# Mutations in an antibody Fv directed at a MoaD/ThiS family protein

Target, a MoaD/ThiS family protein from Sphingomonadaceae: MTEVQIELCGRLADQLGRQISAVVPDRGLAVEGLLATLSTTFPPLEVPIASGRIKVCVNDEIVSQDYVVQPQDEVALFPPVSGG

Starting Fv: VH: QVQLVQSGGEVKKPGASVKVSCKASGYTFTDDRISWVRQAPGQGLEWMGWINPESGNTNYEQKFQGRVTMTTDTSTGTAYMELRSLTSDDTAVYYCARSTLIEGYDAIQRHMDVWGQGTTVTVSS VL: DIQLTQSPDSLAVSLGERATINCKSSQSLYQSDIGKNLLAWYQQKPGQPPKLLIYWASTRYSGVPDRFSGSGSGTDFTLTISSLQAEDVAVYYCQQLLRSSKTFGGGTKVDIK

Predicted structure:
Amino acid sequence: MTEVQIELCGRLADQLGRQISAVVPDRGLAVEGLLATLSTTFPPLEVPIASGRIKVCVNDEIVSQDYVVQPQDEVALFPPVSGG
Amino acid sequence: QVQLVQSGGEVKKPGASVKVSCKASGYTFTDDRISWVRQAPGQGLEWMGWINPESGNTNYEQKFQGRVTMTTDTSTGTAYMELRSLTSDDTAVYYCARSTLIEGYDAIQRHMDVWGQGTTVTVSS
Amino acid sequence: DIQLTQSPDSLAVSLGERATINCKSSQSLYQSDIGKNLLAWYQQKPGQPPKLLIYWASTRYSGVPDRFSGSGSGTDFTLTISSLQAEDVAVYYCQQLLRSSKTFGGGTKVDIK
């Protein structure tokens, strides 16, 4: 189990600060599972995650929910951008 | 003014290592990533990877995985790229570049907006 | 892995004439979550490091003259220099930023005819 630093973007940073952390197994954790962990750990993320409005960026690549995050990955969360 | 100043050129033998430095100034060093790009003589640009000075996390191009190590010294605002097991194919100009959020955090995409002057590495027997 | 193919490899254009450079991607570079094509253009003058010209396929970076414009979407992109100046002699590179591996095109050399 390794603690992964997660960057928060946009209004998420306004609510929770620029960085939070989560524990990721050495074998990795799918984005869907990571979001579930964050939903239970950080109340401001619960509703955005449940509504499917949070997008995940891993190593500067926007990824799908089945992407497997590794312990050394650079993870960022952002809300949907307006107009997009 | 944002500036990246790289270490001087080097001549190496095959099998050696080289470590290129990139001194950043004019911005908060830990706010942005440092990317490394090389260019062999008469050839195009080849992305090598980046380092995040805040976290120490790296992302390397697959070709260099296992041969490259990128590091930073946040106390001096300096990034380093070390390439091991050199061959003549590694003869190139090595650039560092700042990768930043040009549009601020409404946009999640980083771009290489400021580049160092380049460091020539020559690998010859 | 995304491959970028630039064409032509080189071109010569008379001063004041239009230069057109193409970049074709093996996969679409459109990212629907942000509504942007994740392609950048760089200019590299002889003996100098590259300079960012265009990002998001069509957005000019600060300080870039209006004669430079980027267009296209999906897999097909174009950099246009509407009236070539002497100082525009350079090699131009496209770069995809869709994937974590930030690959470049092979470059297009622009000279004065």

The target site combines acidic residues (Glu7, Asp60, Glu61, Glu74) with a hydrophobic patch (Cys9, Cys57, Ile62, Phe78). Heavy-chain CDR-H2 surrounds target Glu74, CDR-H3 covers the patch, and the light chain reaches target Lys55, Glu61 and Ile62. Numbering is sequential along each chain. All structures and binding outcomes are computed, and none is backed by experiment.

## Round 1: heavy-chain Arg33Asn and Glu54Ser

For binding, asparagine in place of heavy-chain Arg33 with serine in place of Glu54 is predicted to be detrimental. Position 33 loses its salt bridge to target Asp60, a plausible cost, while position 54 only grazes target Gln19 either way.

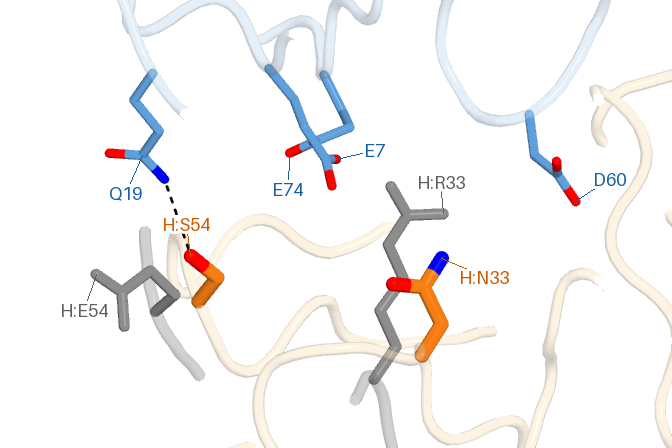
Heavy-chain Arg33Asn and Glu54Ser near target Gln19 and Asp60, with old side chains gray, new ones orange and target residues blue. Only one of the repeated predictions is pictured each time, with dashes for its possible hydrogen bonds; the description keeps to bonds found in a majority of the models.

## Round 2: light-chain Asp33Gln and Arg99Trp

With glutamine in place of light-chain Asp33 and tryptophan in place of Arg99, the variant is expected to bind less strongly than the parent sequence. The neutral replacements forfeit salt bridges to target Lys55 and Glu61, respectively. A hydrogen bond from Gln33 to the target Val63 backbone apparently cannot compensate.

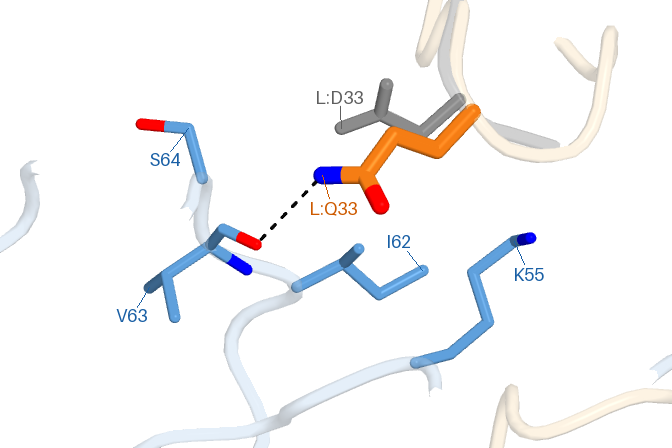
Light-chain Asp33Gln near target Lys55 and Val63, with the old binder overlaid on the new pose.

## Round 3: heavy-chain Asn52Thr, light-chain Ile34Trp

Modelling threonine in place of heavy-chain Asn52 and tryptophan in place of light-chain Ile34 suggests essentially unchanged binding. Thr52, also small and polar, preserves the hydrogen bond to target Glu74. Trp34 trades target Val81 for Cys57, Ile62 and Phe78. The parent sequence is retained.

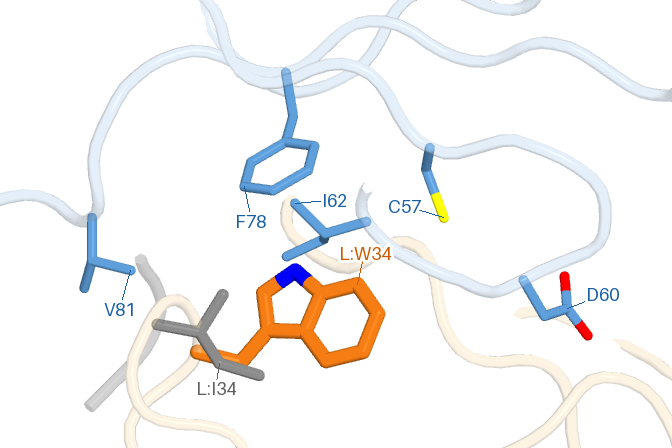
Light-chain Ile34Trp with target Cys57, Ile62, Phe78 and Val81.

## Round 4: heavy-chain Gln109Arg, light-chain Ile34Val

Compared with the parent sequence, arginine in place of heavy-chain Gln109 and valine in place of light-chain Ile34 give a predicted gain in affinity. Position 34 moves from target Val81 to Phe78. Arg109 makes no lasting contact, though its charge may suit the acidic surface. Both mutations are carried forward.

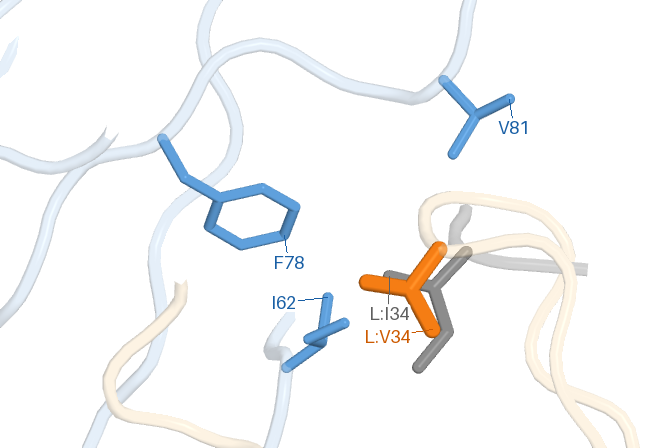
Light-chain Ile34Val with target Ile62, Phe78 and Val81.

## Round 5: heavy-chain Asn57His, light-chain Asp33Pro

With histidine in place of heavy-chain Asn57 and proline in place of light-chain Asp33, the complex is expected to form far less readily. No reliable structure emerges. Previously, Asn57 hydrogen-bonds to target Gln72 and Glu74, while Asp33 pairs with target Lys55 and bonds backbone to backbone with Val81. Proline, lacking both charge and an amide hydrogen, may fit poorly there.

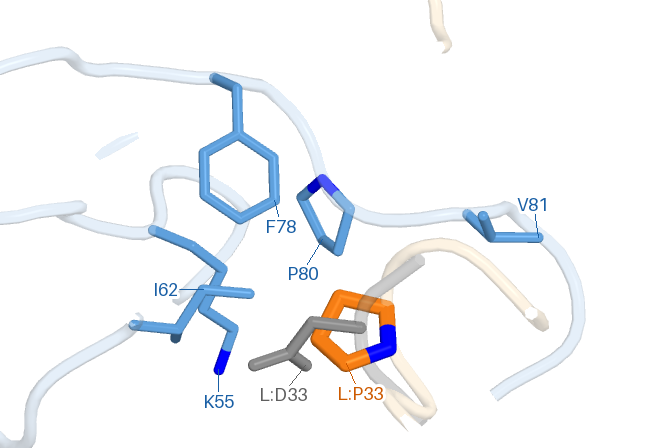
Light-chain Asp33Pro overlaid on the earlier pose, near target Lys55 and Val81.

## Round 6: heavy-chain Arg110Thr, light-chain Val34Ile

Threonine in place of heavy-chain Arg110 with isoleucine in place of light-chain Val34 is predicted to be strongly detrimental. Position 34 leaves target Phe78, and position 110 loses its glancing contacts with target Glu7 and Asp60. Removing positive charge may matter, but these modest changes do not fully explain the drop.

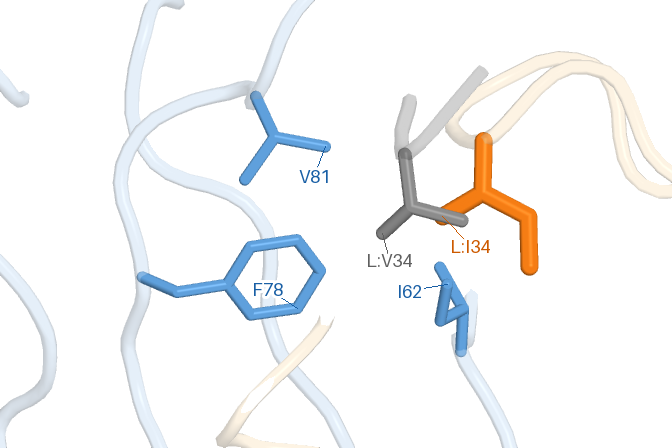
Light-chain Val34Ile with target Ile62, Phe78 and Val81.

## Round 7: heavy-chain Asp106Asn, light-chain Ser100Val

For predicted binding, asparagine in place of heavy-chain Asp106 with valine in place of light-chain Ser100 is highly unfavorable. Val100 rests against target Glu61 but lacks serine's backbone hydrogen bond to it and its contact with target Asn59. This polar edge may disfavor a branched hydrophobic residue. Position 106 stays peripheral.

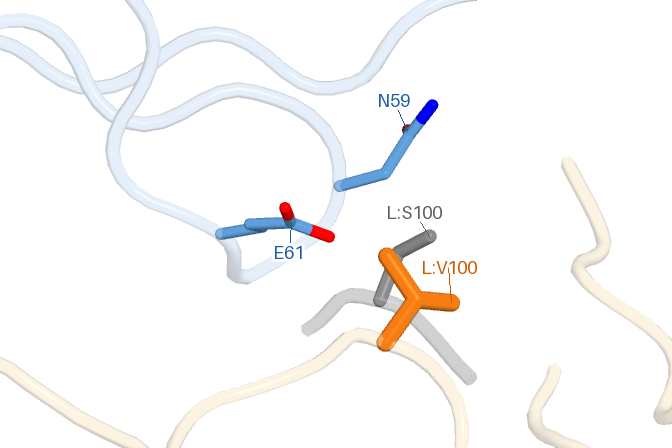
Light-chain Ser100Val with target Asn59 and Glu61.

## Round 8: heavy-chain Tyr105Trp, light-chain Ser100Tyr

The variant with tryptophan in place of heavy-chain Tyr105 and tyrosine in place of light-chain Ser100 is predicted to bind far less strongly. Beforehand, Tyr105 lies against target Cys9 and Gly10, and Ser100 against target Asn59. Larger rings may crowd these sites, but the variant cannot be placed reliably enough to tell.

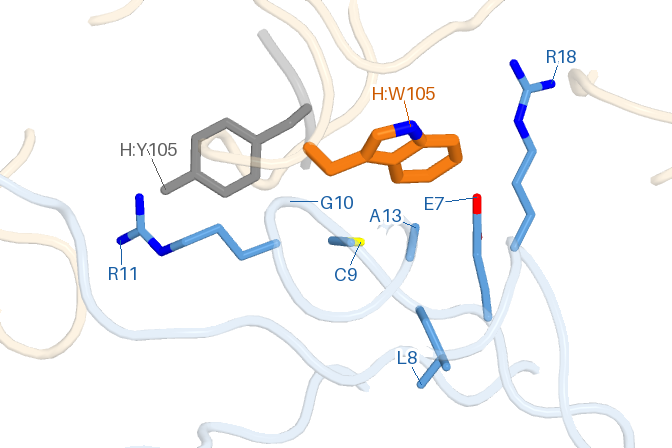
Heavy-chain Tyr105Trp with target Cys9, Gly10 and Arg18.

## Round 9: heavy-chain Asn52His and Asn57His

Modelling histidine in place of both heavy-chain Asn52 and Asn57 suggests much poorer binding. His52 keeps its hydrogen bond to target Glu74, but His57 loses those to target Gln72 and Glu74. Heavy-chain Ser55 also releases Glu74, suggesting that the rings disturb a closely fitted network.

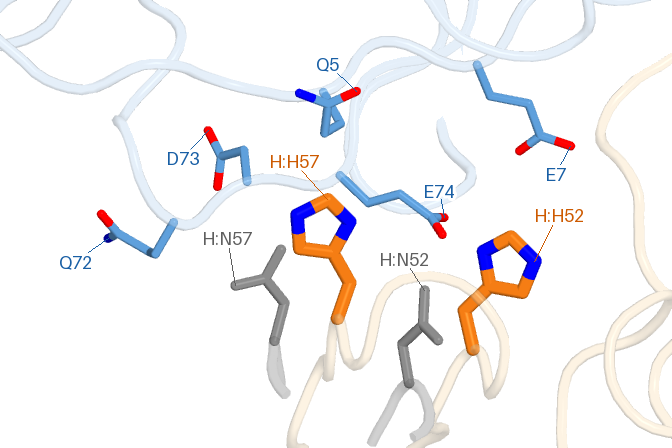
Heavy-chain Asn52His and Asn57His with target Gln72 and Glu74.

## Round 10: heavy-chain Ala107Asn, light-chain Asp33Trp

Against the parent sequence, asparagine in place of heavy-chain Ala107 and tryptophan in place of light-chain Asp33 bring a large loss of computed affinity. Trp33 covers more of the target, adding Arg53, Ile54, Ile62 and Pro79, but loses the Lys55 salt bridge and the Val81 backbone bond. Asn107 puts a polar amide beside the hydrophobic patch, possibly a further cost.

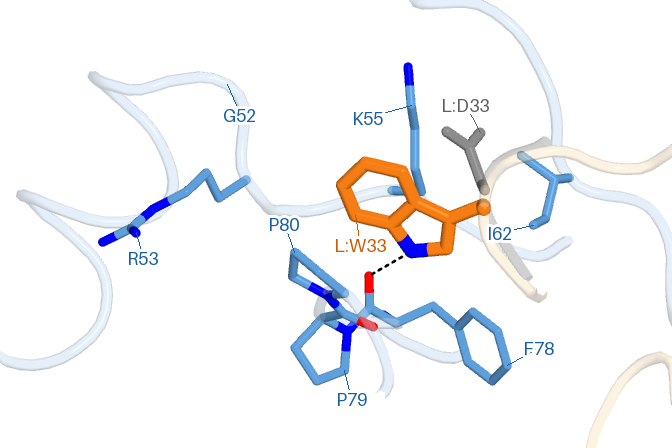
Light-chain Asp33Trp with target Arg53, Lys55, Phe78 and Pro79.

## Round 11: heavy-chain Ile108Pro, light-chain Val34Ile

With proline in place of heavy-chain Ile108 and isoleucine in place of light-chain Val34, the complex is predicted to form more readily. Pro108 keeps target Cys57 and Phe78 and exchanges Ile62 for Cys9, while the longer Ile34 takes up target Ile62. Heavy-chain Tyr105 gains a backbone hydrogen bond with target Gly10, perhaps because proline steadies the loop. This variant becomes the parent sequence.

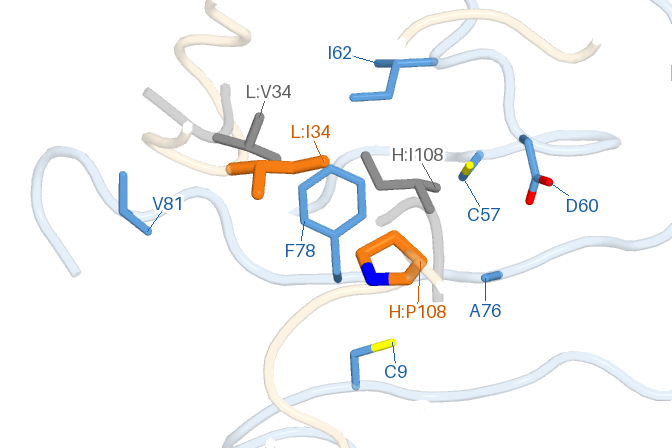
Heavy-chain Ile108Pro and light-chain Val34Ile with target Cys9, Cys57, Ile62 and Phe78.

## Round 12: heavy-chain Asn57Gln, light-chain Ile34Met

Glutamine in place of heavy-chain Asn57 with methionine in place of light-chain Ile34 is predicted to be very detrimental. Gln57 loses the hydrogen bonds to target Gln72 and Glu74, probably because its extra methylene displaces the amide. Met34 holds target Ile62 but not Phe78.

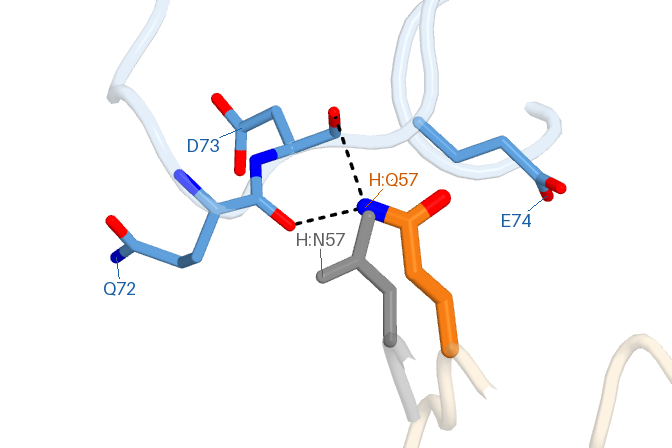
Heavy-chain Asn57Gln with target Gln72, Asp73 and Glu74.

## Round 13: heavy-chain Asn57Gly and Leu101Arg

For modelled binding, glycine in place of heavy-chain Asn57 with arginine in place of Leu101 is detrimental. Arg101 gains a salt bridge to target Glu7. That seems insufficient to offset the hydrogen bonds lost at position 57 and the parting of heavy-chain Tyr105 from target Arg18.

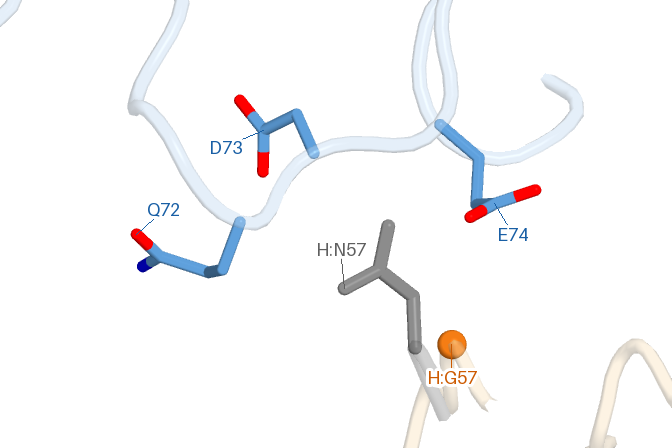
Heavy-chain Asn57Gly with target Gln72, Asp73 and Glu74.

## Round 14: heavy-chain Asn57Gln, light-chain Ile34Gln

The variant with glutamine in place of both heavy-chain Asn57 and light-chain Ile34 is expected to bind much less strongly. Gln57 bonds to the target Asp73 backbone instead of Gln72 and Glu74, and polar Gln34 loses target Phe78. Heavy-chain Arg33 also switches from target Asp60 to Glu7 and Glu74.

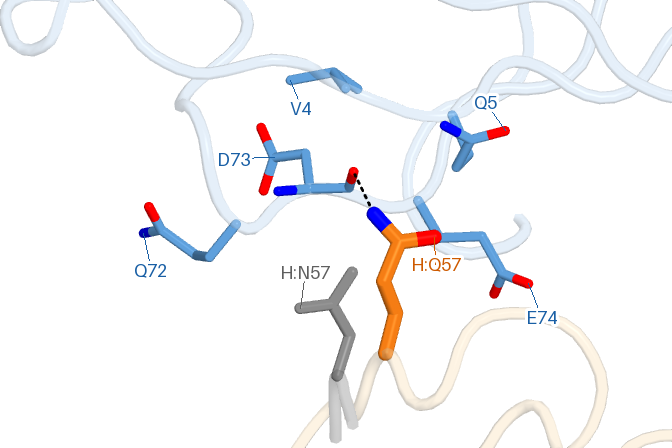
Heavy-chain Asn57Gln with target Gln5, Gln72, Asp73 and Glu74.

## Round 15: heavy-chain Glu54Asp and Arg109Ala

Modelling aspartate in place of heavy-chain Glu54 and alanine in place of Arg109 suggests poorer binding. Asp54 keeps the hydrogen bond to target Gln19 and pairs with Arg18, but approaches the like-charged Glu7. Ala109 loses arginine's hold on target Asp60. The pose also shifts, making the cause hard to locate.

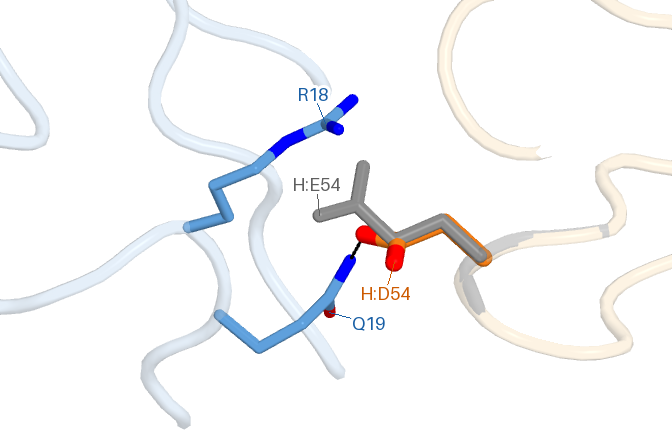
Heavy-chain Glu54Asp near target Arg18 and Gln19, with the old binder overlaid on the new pose.

## Round 16: heavy-chain Tyr105Arg and Pro108Leu

Relative to the parent sequence, arginine in place of heavy-chain Tyr105 and leucine in place of Pro108 give a large predicted loss of affinity. Arg105 loses the hydrogen bonds to target Gly10 and Arg18, and may be repelled by the latter. Leu108 retains target Cys9 and Phe78 but gives up Cys57.

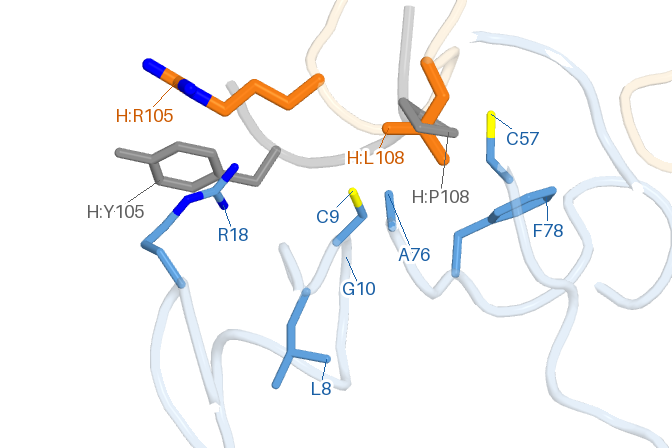
Heavy-chain Tyr105Arg and Pro108Leu with target Gly10, Arg18, Cys57 and Phe78.

## Round 17: heavy-chain Ser55His and Arg110His

With histidine in place of both heavy-chain Ser55 and Arg110, the complex is expected to form less readily. His55 leaves target Glu74 for Gln5 and Gln19. His110 exchanges a salt bridge with target Glu7 for a hydrogen bond to Asp60, probably a weaker interaction.

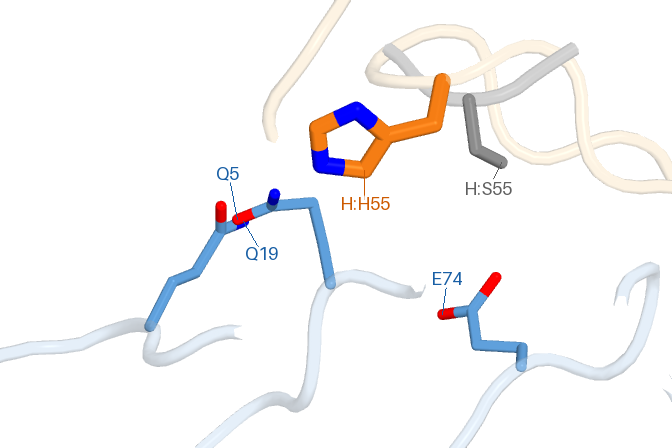
Heavy-chain Ser55His with target Gln5, Gln19 and Glu74.

## Round 18: heavy-chain Pro108Val, light-chain Ser32Leu

Valine in place of heavy-chain Pro108 with leucine in place of light-chain Ser32 is predicted to be detrimental. Val108 contacts target Ile62 instead of Cys9, as the original isoleucine does. Heavy-chain Tyr105 loses its hydrogen bond to target Arg18, consistent with proline shaping the loop. Leu32 finds no stable partner.

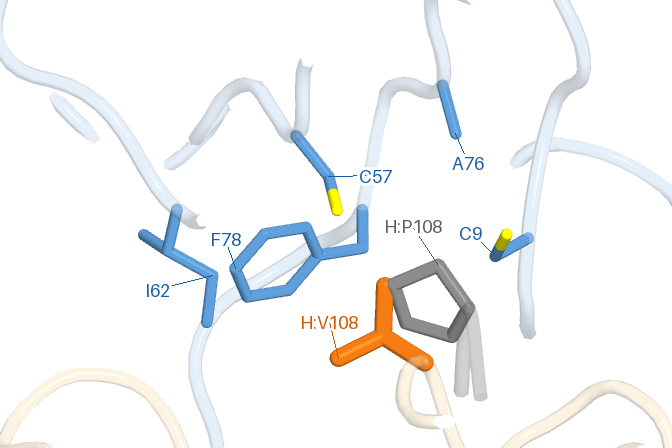
Heavy-chain Pro108Val with target Cys9, Cys57, Ile62 and Phe78.

## The resulting design and the target's preferences

The best design comes from round 11: VH: QVQLVQSGGEVKKPGASVKVSCKASGYTFTDDRISWVRQAPGQGLEWMGWINPESGNTNYEQKFQGRVTMTTDTSTGTAYMELRSLTSDDTAVYYCARSTLIEGYDAPRRHMDVWGQGTTVTVSS VL: DIQLTQSPDSLAVSLGERATINCKSSQSLYQSDIGKNLLAWYQQKPGQPPKLLIYWASTRYSGVPDRFSGSGSGTDFTLTISSLQAEDVAVYYCQQLLRSSKTFGGGTKVDIK

Its interface is modelled with confidence, and its predicted binding is far better than that of the starting Fv. Because light-chain Ile34 is restored, the net gain belongs jointly to heavy-chain Pro108 and Arg109.

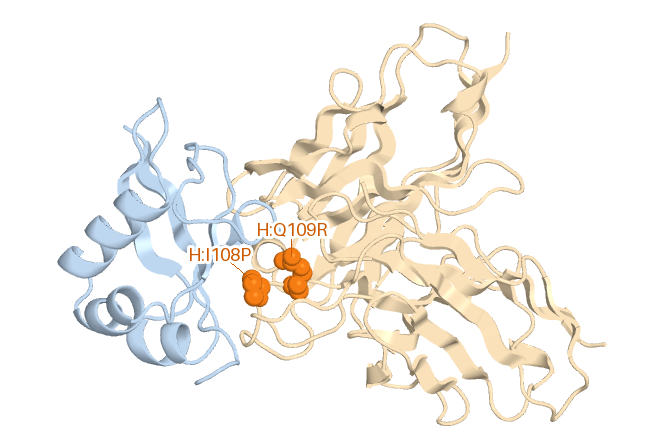
The final complex, with the target pale blue, the binder pale orange and heavy-chain Pro108 and Arg109 as orange spheres.

The predictions favor compact nonpolar residues over the hydrophobic patch, namely heavy-chain Pro108 and light-chain Ile34, with heavy-chain Tyr105 against target Gly10 and Arg18. Around target Glu74 they favor short hydrogen-bonding side chains: heavy-chain Asn52 (or perhaps threonine), Ser55 and Asn57. Every variant replacing Asn57 fares worse, although each carries a second mutation.

Complementary charges complete the interface. Heavy-chain Arg33 and Arg109 and light-chain Lys102 meet target Asp60, and heavy-chain Arg110 meets target Glu7. Light-chain Arg99, helped by the small Ser100, meets target Glu61, and light-chain Asp33 meets target Lys55. The predictions argue against neutralizing these pairs or putting bulky residues at the small polar positions, even when the replacement touches more of the target.